Q: The target is the endoribonuclease HigB: MAAAGGAQSPVNIAIRIAFMYTIRMIKSFRHKGLERFFLTGSKAGITAAHAEKLQIRLTALHAATGPGDMNAAAWKLHPLTGQTPKKQDVEGHWSIWVTGNWRLTFFFEGTDAVLVDYQDYH

The starting nanobody, numbered sequentially, is: QVQLVESGGGLVQAGGSLRLSCAASGFTSPDPLSAWYRQAPGKEREWVAAIFNRTGGTKYADSVKGRFTISRDNAKNTVYLQMNSLKPEDTAVYYCYVPSSTDYWGQGTQVTVSA

Folding the sequences together gives this model.
Amino acid sequence: MAAAGGAQSPVNIAIRIAFMYTIRMIKSFRHKGLERFFLTGSKAGITAAHAEKLQIRLTALHAATGPGDMNAAAWKLHPLTGQTPKKQDVEGHWSIWVTGNWRLTFFFEGTDAVLVDYQDYH
Amino acid sequence: QVQLVESGGGLVQAGGSLRLSCAASGFTSPDPLSAWYRQAPGKEREWVAAIFNRTGGTKYADSVKGRFTISRDNAKNTVYLQMNSLKPEDTAVYYCYVPSSTDYWGQGTQVTVSA
């Protein structure tokens, strides 16, 4: 599989393996850099300073069966309607706070998280 | 007012067992999850296990699956990590994490596994 000579974290490897065998999983991302981070641990496509907070939140999302499993008070879960200021359709999506103006957003198709995205909302 | 206090760390021989505890106090409502993380010297902090309060569901990092078990005693508001078949690479400071009004981290408990 991976000839991992680098600083790949065991969490990312475990998530990738579980991705193949779990019916409750993240099925798709809008954000390619975040997808690469989730699957491989590479920080190249995200703000590296956000990695620990993103890892915690993505781990939770991977195991979640619905938005209620993301309802930690620190994460300020709330539903979205309409479009973002950058004109992406987010009707029916959910948002959690990560840091500053940055938000992790997602939509649930049944128990699976889809269209996961990460944006600076200023 | 909110506190997470880890305990149960120590020195143990390879193949041995330890049980860590994370006692939570000051929380006003159940949070959606509790988790254990660990950090070995010179390494980034890594996730180990999580338990979801709504379902009781558990998830584990691949490196500990089958050896570690996370559980929760709601009456004591305490989360446990039973660690069996310990290996030297499990040596780390273990942290309890709960996302409540903010991200709460315990102060950590040292686990040292000798060869």

A: All structures and binding effects here are computed, not measured.

Q: What does P32->I + R54->K + Y97->F + S100->D do to the nanobody?

A: It is expected to reduce affinity. Originally, P32 in CDR1 rests on target N71 and A72, R54 in CDR2 bonds to target T65 and D69, and in CDR3, Y97 meets target I56 while S100 bonds backbone to backbone with target A74. The variant has no reliable placement, so the cause is unclear.

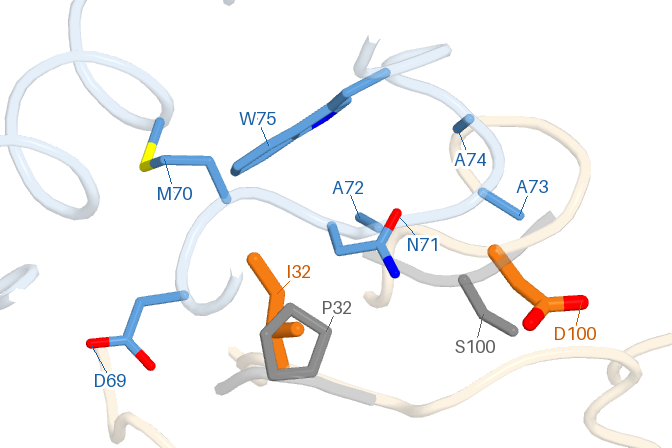
P32->I and S100->D near target N71, A72 and A74, with old side chains gray, new ones orange and target residues blue. In every panel, a dashed line is a polar contact in that particular model; only those that persist from model to model count as bonds in the text.

Q: And L33->V + F52->L + R54->M + S101->D?

A: A large drop in affinity is expected, and the binding geometry is uncertain. L33 in CDR1 originally packs against target W75, and F52 in CDR2 against target A60 and A63, while S101 only grazes HigB. Methionine cannot reproduce R54's salt bridge, one possible cost among several.

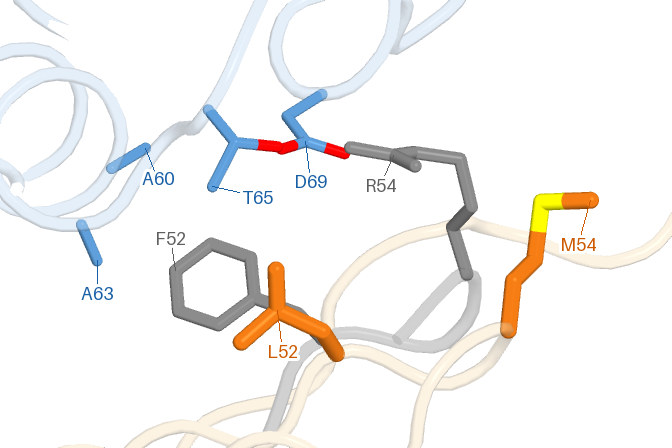
F52->L and R54->M, overlaid on the earlier pose, near target A60, A63 and D69.

Q: What about R54->S + K59->R + S100->V + S101->D?

A: Expected affinity falls. S54 hydrogen-bonds to target D69 but lacks the salt bridge and the bond to T65. In CDR2, R59 loses lysine's packing on target H62 and approaches target R24, possibly causing repulsion. V100 keeps the backbone bond, and D101 remains peripheral.

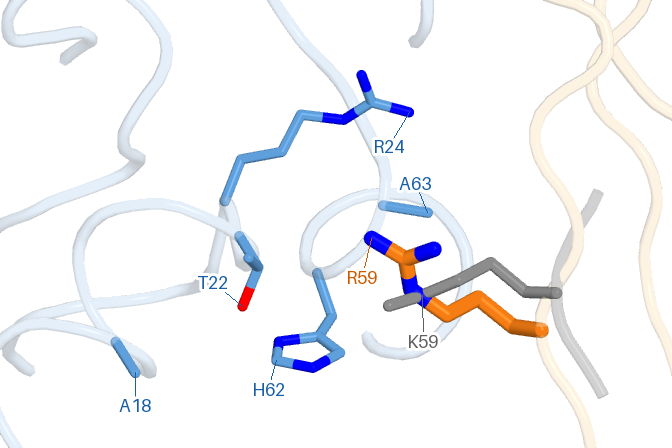
K59->R near target R24, H62 and A63.

Q: What does S100->M do alone?

A: It is expected to reduce affinity, leaving no dependable pose. Serine's bond to target A74 uses the backbone, so that contact alone does not explain the loss.

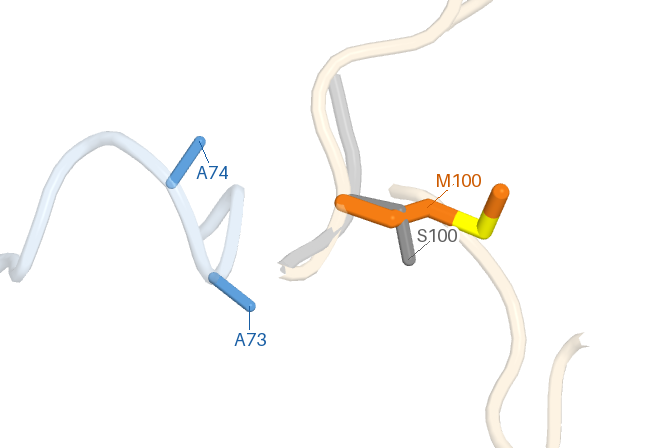
S100->M beside target A73 and A74.

Q: And Y97->N?

A: Affinity is expected to fall sharply, with no convincing docking. Tyrosine covers target I56, and small, polar asparagine probably makes a poor partner for that hydrophobic side chain.

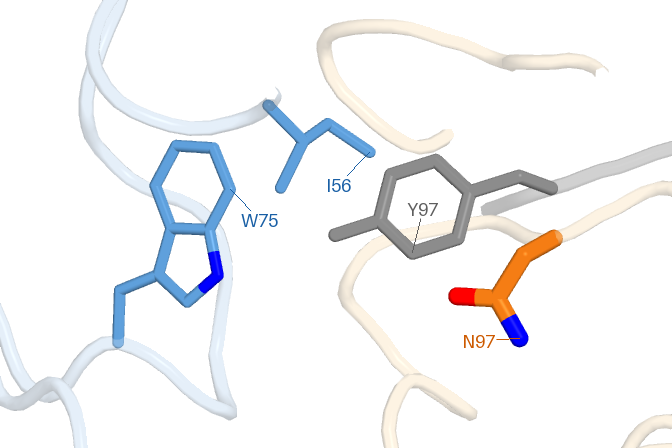
Y97->N near target I56 and W75.

Q: How does P32->I + L33->N + P99->L + S100->G fare?

A: This variant is expected to reduce affinity greatly. All four original residues contact the target's N71 to W75 stretch, with P99 in CDR3 against A72 and W75. New contacts cannot be assigned, though a polar residue at 33 may suit W75 poorly.

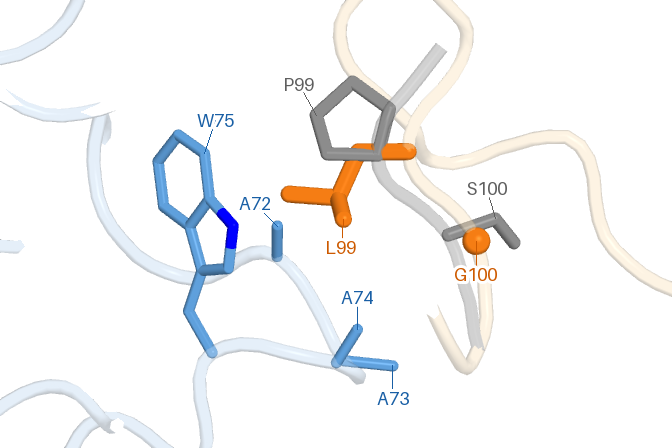
P99->L and S100->G along target A72 to W75.

Q: What about P32->V + T55->S + G57->S + D103->E?

A: It is expected to enhance affinity and replaces the starting design as the incumbent. V32 keeps proline's contacts, while CDR2 positions 55 and 57 make no lasting contact before or after. In CDR3, E103 retains aspartate's salt bridge to target R57 and adds one to K53, a plausible but unisolated contribution.

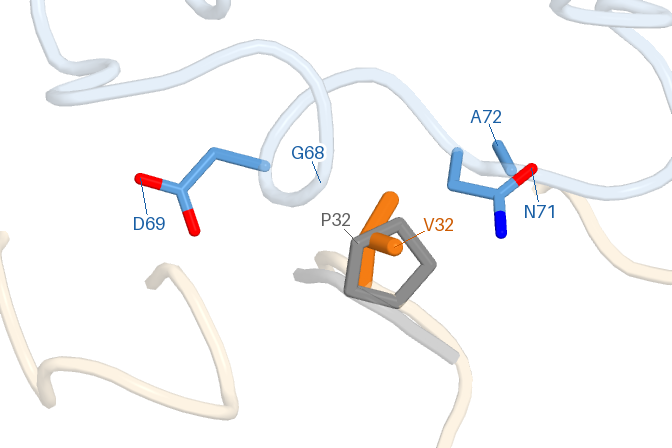
P32->V beside target N71 and A72.

Q: From there, A35->Y + F52->Y + R54->N + S100->F?

A: Much lower affinity is expected, and the pose is unresolved. A35 in CDR1 only brushes target I56, so tyrosine may crowd it. Position 52 gains a hydroxyl where it met target T59, A60 and A63, position 54 loses its charge, and position 100 grows bulky.

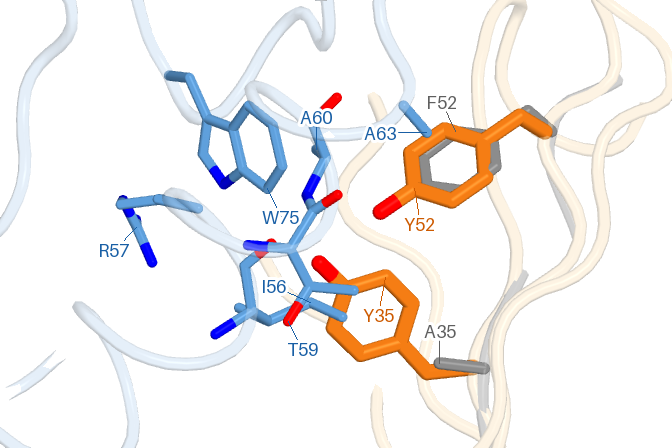
F52->Y and A35->Y, overlaid on the earlier pose, near target I56, T59 and A63.

Q: And A35->R + R54->Q + Y97->G + S100->T?

A: These mutations are expected to reduce affinity severely, and no trustworthy complex emerges. They remove the ring covering target I56, introduce a charge near it and neutralize target D69's partner. Any could contribute.

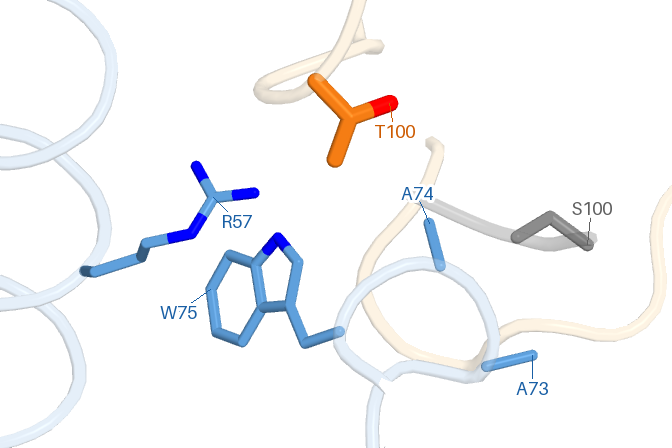
S100->T, overlaid on the earlier pose, near target A73 and A74.

Q: What follows from D31->W + V32->M + R54->H + T102->L?

A: Affinity is expected to decline. H54 only skims target G68 and D69, losing arginine's salt bridge, and binder E103 loses target K53. The added bulk gains little: W31 loses aspartate's faint contacts, M32 repeats valine's, and L102 stays marginal at target A74.

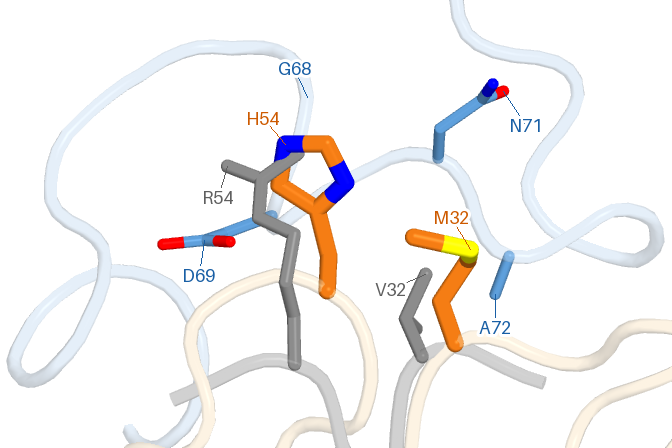
V32->M and R54->H near target G68, D69, N71 and A72.

Q: What does L33->F do?

A: It is expected to enhance affinity and becomes the incumbent. Leucine touches target I56 and W75, whereas phenylalanine touches A60 and W75; its broader ring may fill this hydrophobic patch better. Binder Y37 moves from target E52 to I56, F52 adds target A64 and D69, and K59 leaves target T59.

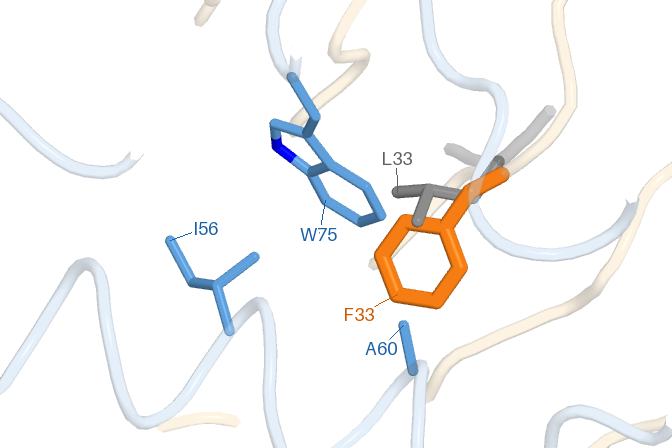
L33->F among target I56, A60 and W75.

Q: And E103->D?

A: The reversal is expected to reduce affinity. Aspartate keeps the salt bridge to target R57 but loses K53. With charge unchanged, glutamate's extra reach is the likely advantage.

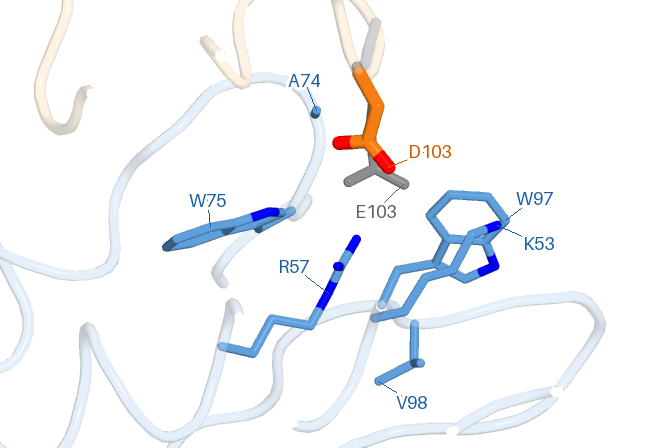
E103->D near target K53 and R57.

Q: What about F33->Y + F52->A + K59->F + E103->Y?

A: A steep loss of affinity is expected, and the pose shifts. Y33 bonds to target I56's backbone but leaves W75, A52 barely reaches target A63, F59 loses lysine's hydrogen bond to target H62, and Y103 forfeits both salt bridges. Binder V32's packing and framework R45's bridge to target E52 also disappear.

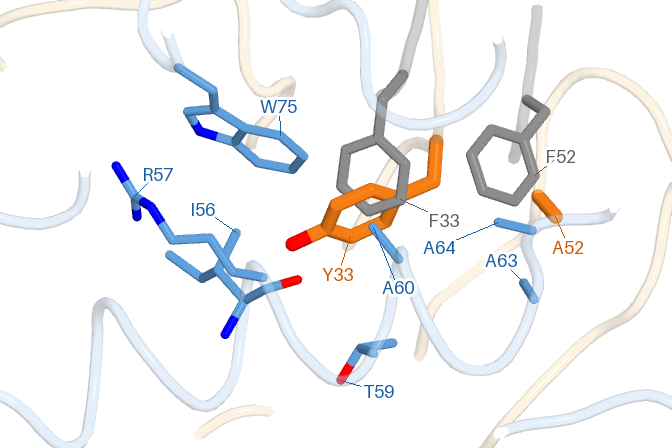
F33->Y and F52->A near target I56, A60, A63 and W75.

Q: How does F52->S fare?

A: Expected affinity rises, making this the incumbent. Serine keeps only A63 of phenylalanine's target partners, but binder S57 now bonds to A63's backbone, F33 adds target T59, and Y37 adds target Q55. Removing the ring may let its neighbors settle closer, though smallness does not rescue the earlier alanine combination.

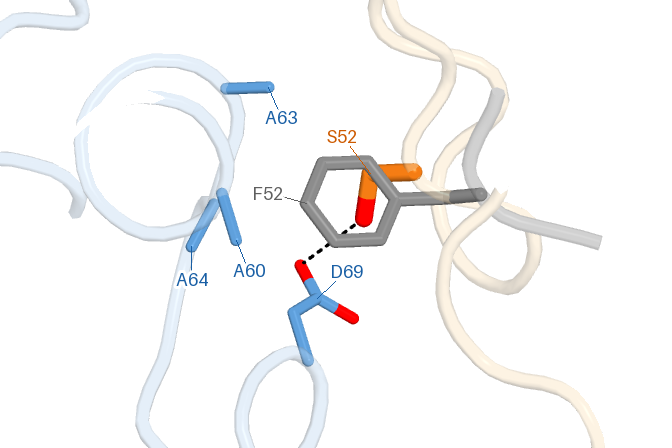
F52->S near target A60, A63, A64 and D69.

Q: And S29->A + R54->K + S57->D + S100->K?

A: Together they are expected to reduce affinity substantially. D57 trades the bond to target A63 for a salt bridge with target R24. K54 touches target D69 without bridging it, A29 loses a glancing contact with target A73, and K100 keeps its backbone bond. Binder Y37, K59 and Y97 lose packing too, so the new bridge apparently cannot compensate.

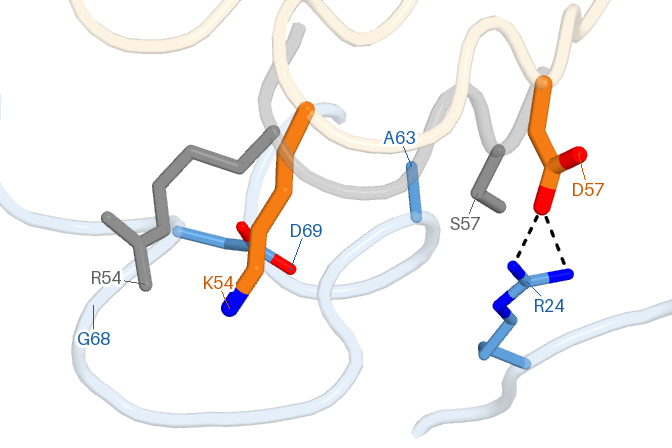
R54->K and S57->D near target R24, A63 and D69.

Q: What about S29->E + Y97->F + P99->A + T102->G?

A: This combination is expected to enhance affinity and becomes the incumbent. E29 packs against target A73, F97 keeps target I56 but leaves W75, A99 keeps W75 but leaves A72, and G102 stays peripheral. New hydrogen bonds link binder S55, S100 and E103 to target D69, A73 and W75, respectively, while R54's salt bridge and Y37's contact with I56 go. CDR3 may fit better, but no single mutation can be credited.

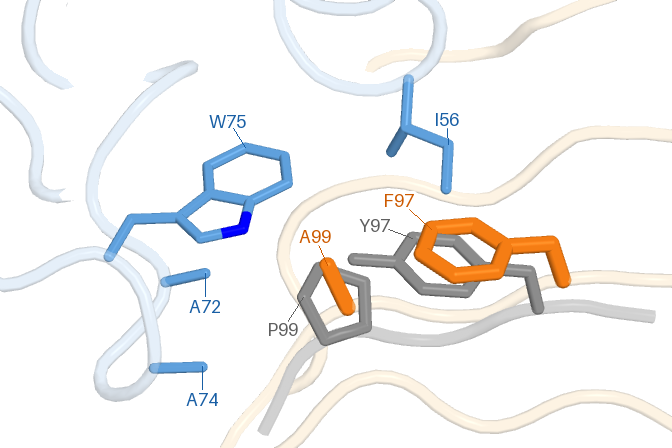
P99->A and Y97->F near target I56, A72 and W75.

Q: Which design is best overall?

A: That last variant, with far higher expected affinity than the start and a confidently predicted interface: QVQLVESGGGLVQAGGSLRLSCAASGFTEPDVFSAWYRQAPGKEREWVAAISNRSGSTKYADSVKGRFTISRDNAKNTVYLQMNSLKPEDTAVYYCFVASSGEYWGQGTQVTVSA

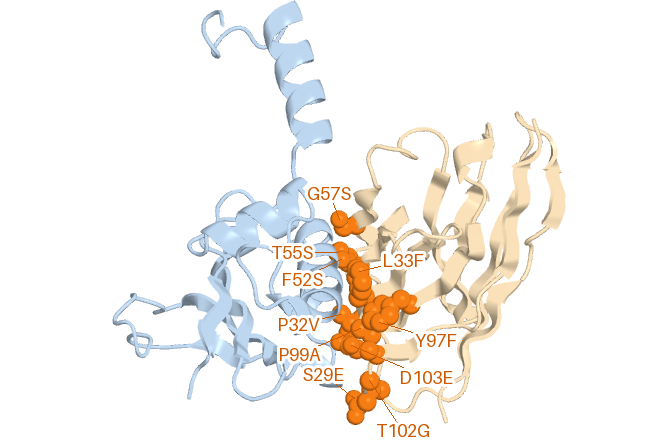
The final complex, with HigB pale blue, the nanobody pale orange and changed side chains as orange spheres.

Q: What does HigB want from a binder?

A: The predictions favor hydrophobic cover for its helical face: binder F33 against target T59, A60 and W75, and an aromatic residue at 97 against I56. Framework W47 and W105 extend that cover, while V32 rests by target N71 and A72.

Around it, they favor glutamate at 103 for target R57 and W75, with the untested framework residues E44 and R45 pairing with target K43 and E52. Serines at 52, 55 and 57 supply hydrogen bonds to target A63's backbone and D69, and S100 bonds to the backbone of target A73 and A74.

Single mutations argue against asparagine at 97, methionine at 100 and aspartate at 103. Bulk at 35 and replacements for R54 or K59 also fare poorly, but only in combinations, and the final design does without R54's salt bridge, so those cautions are less certain.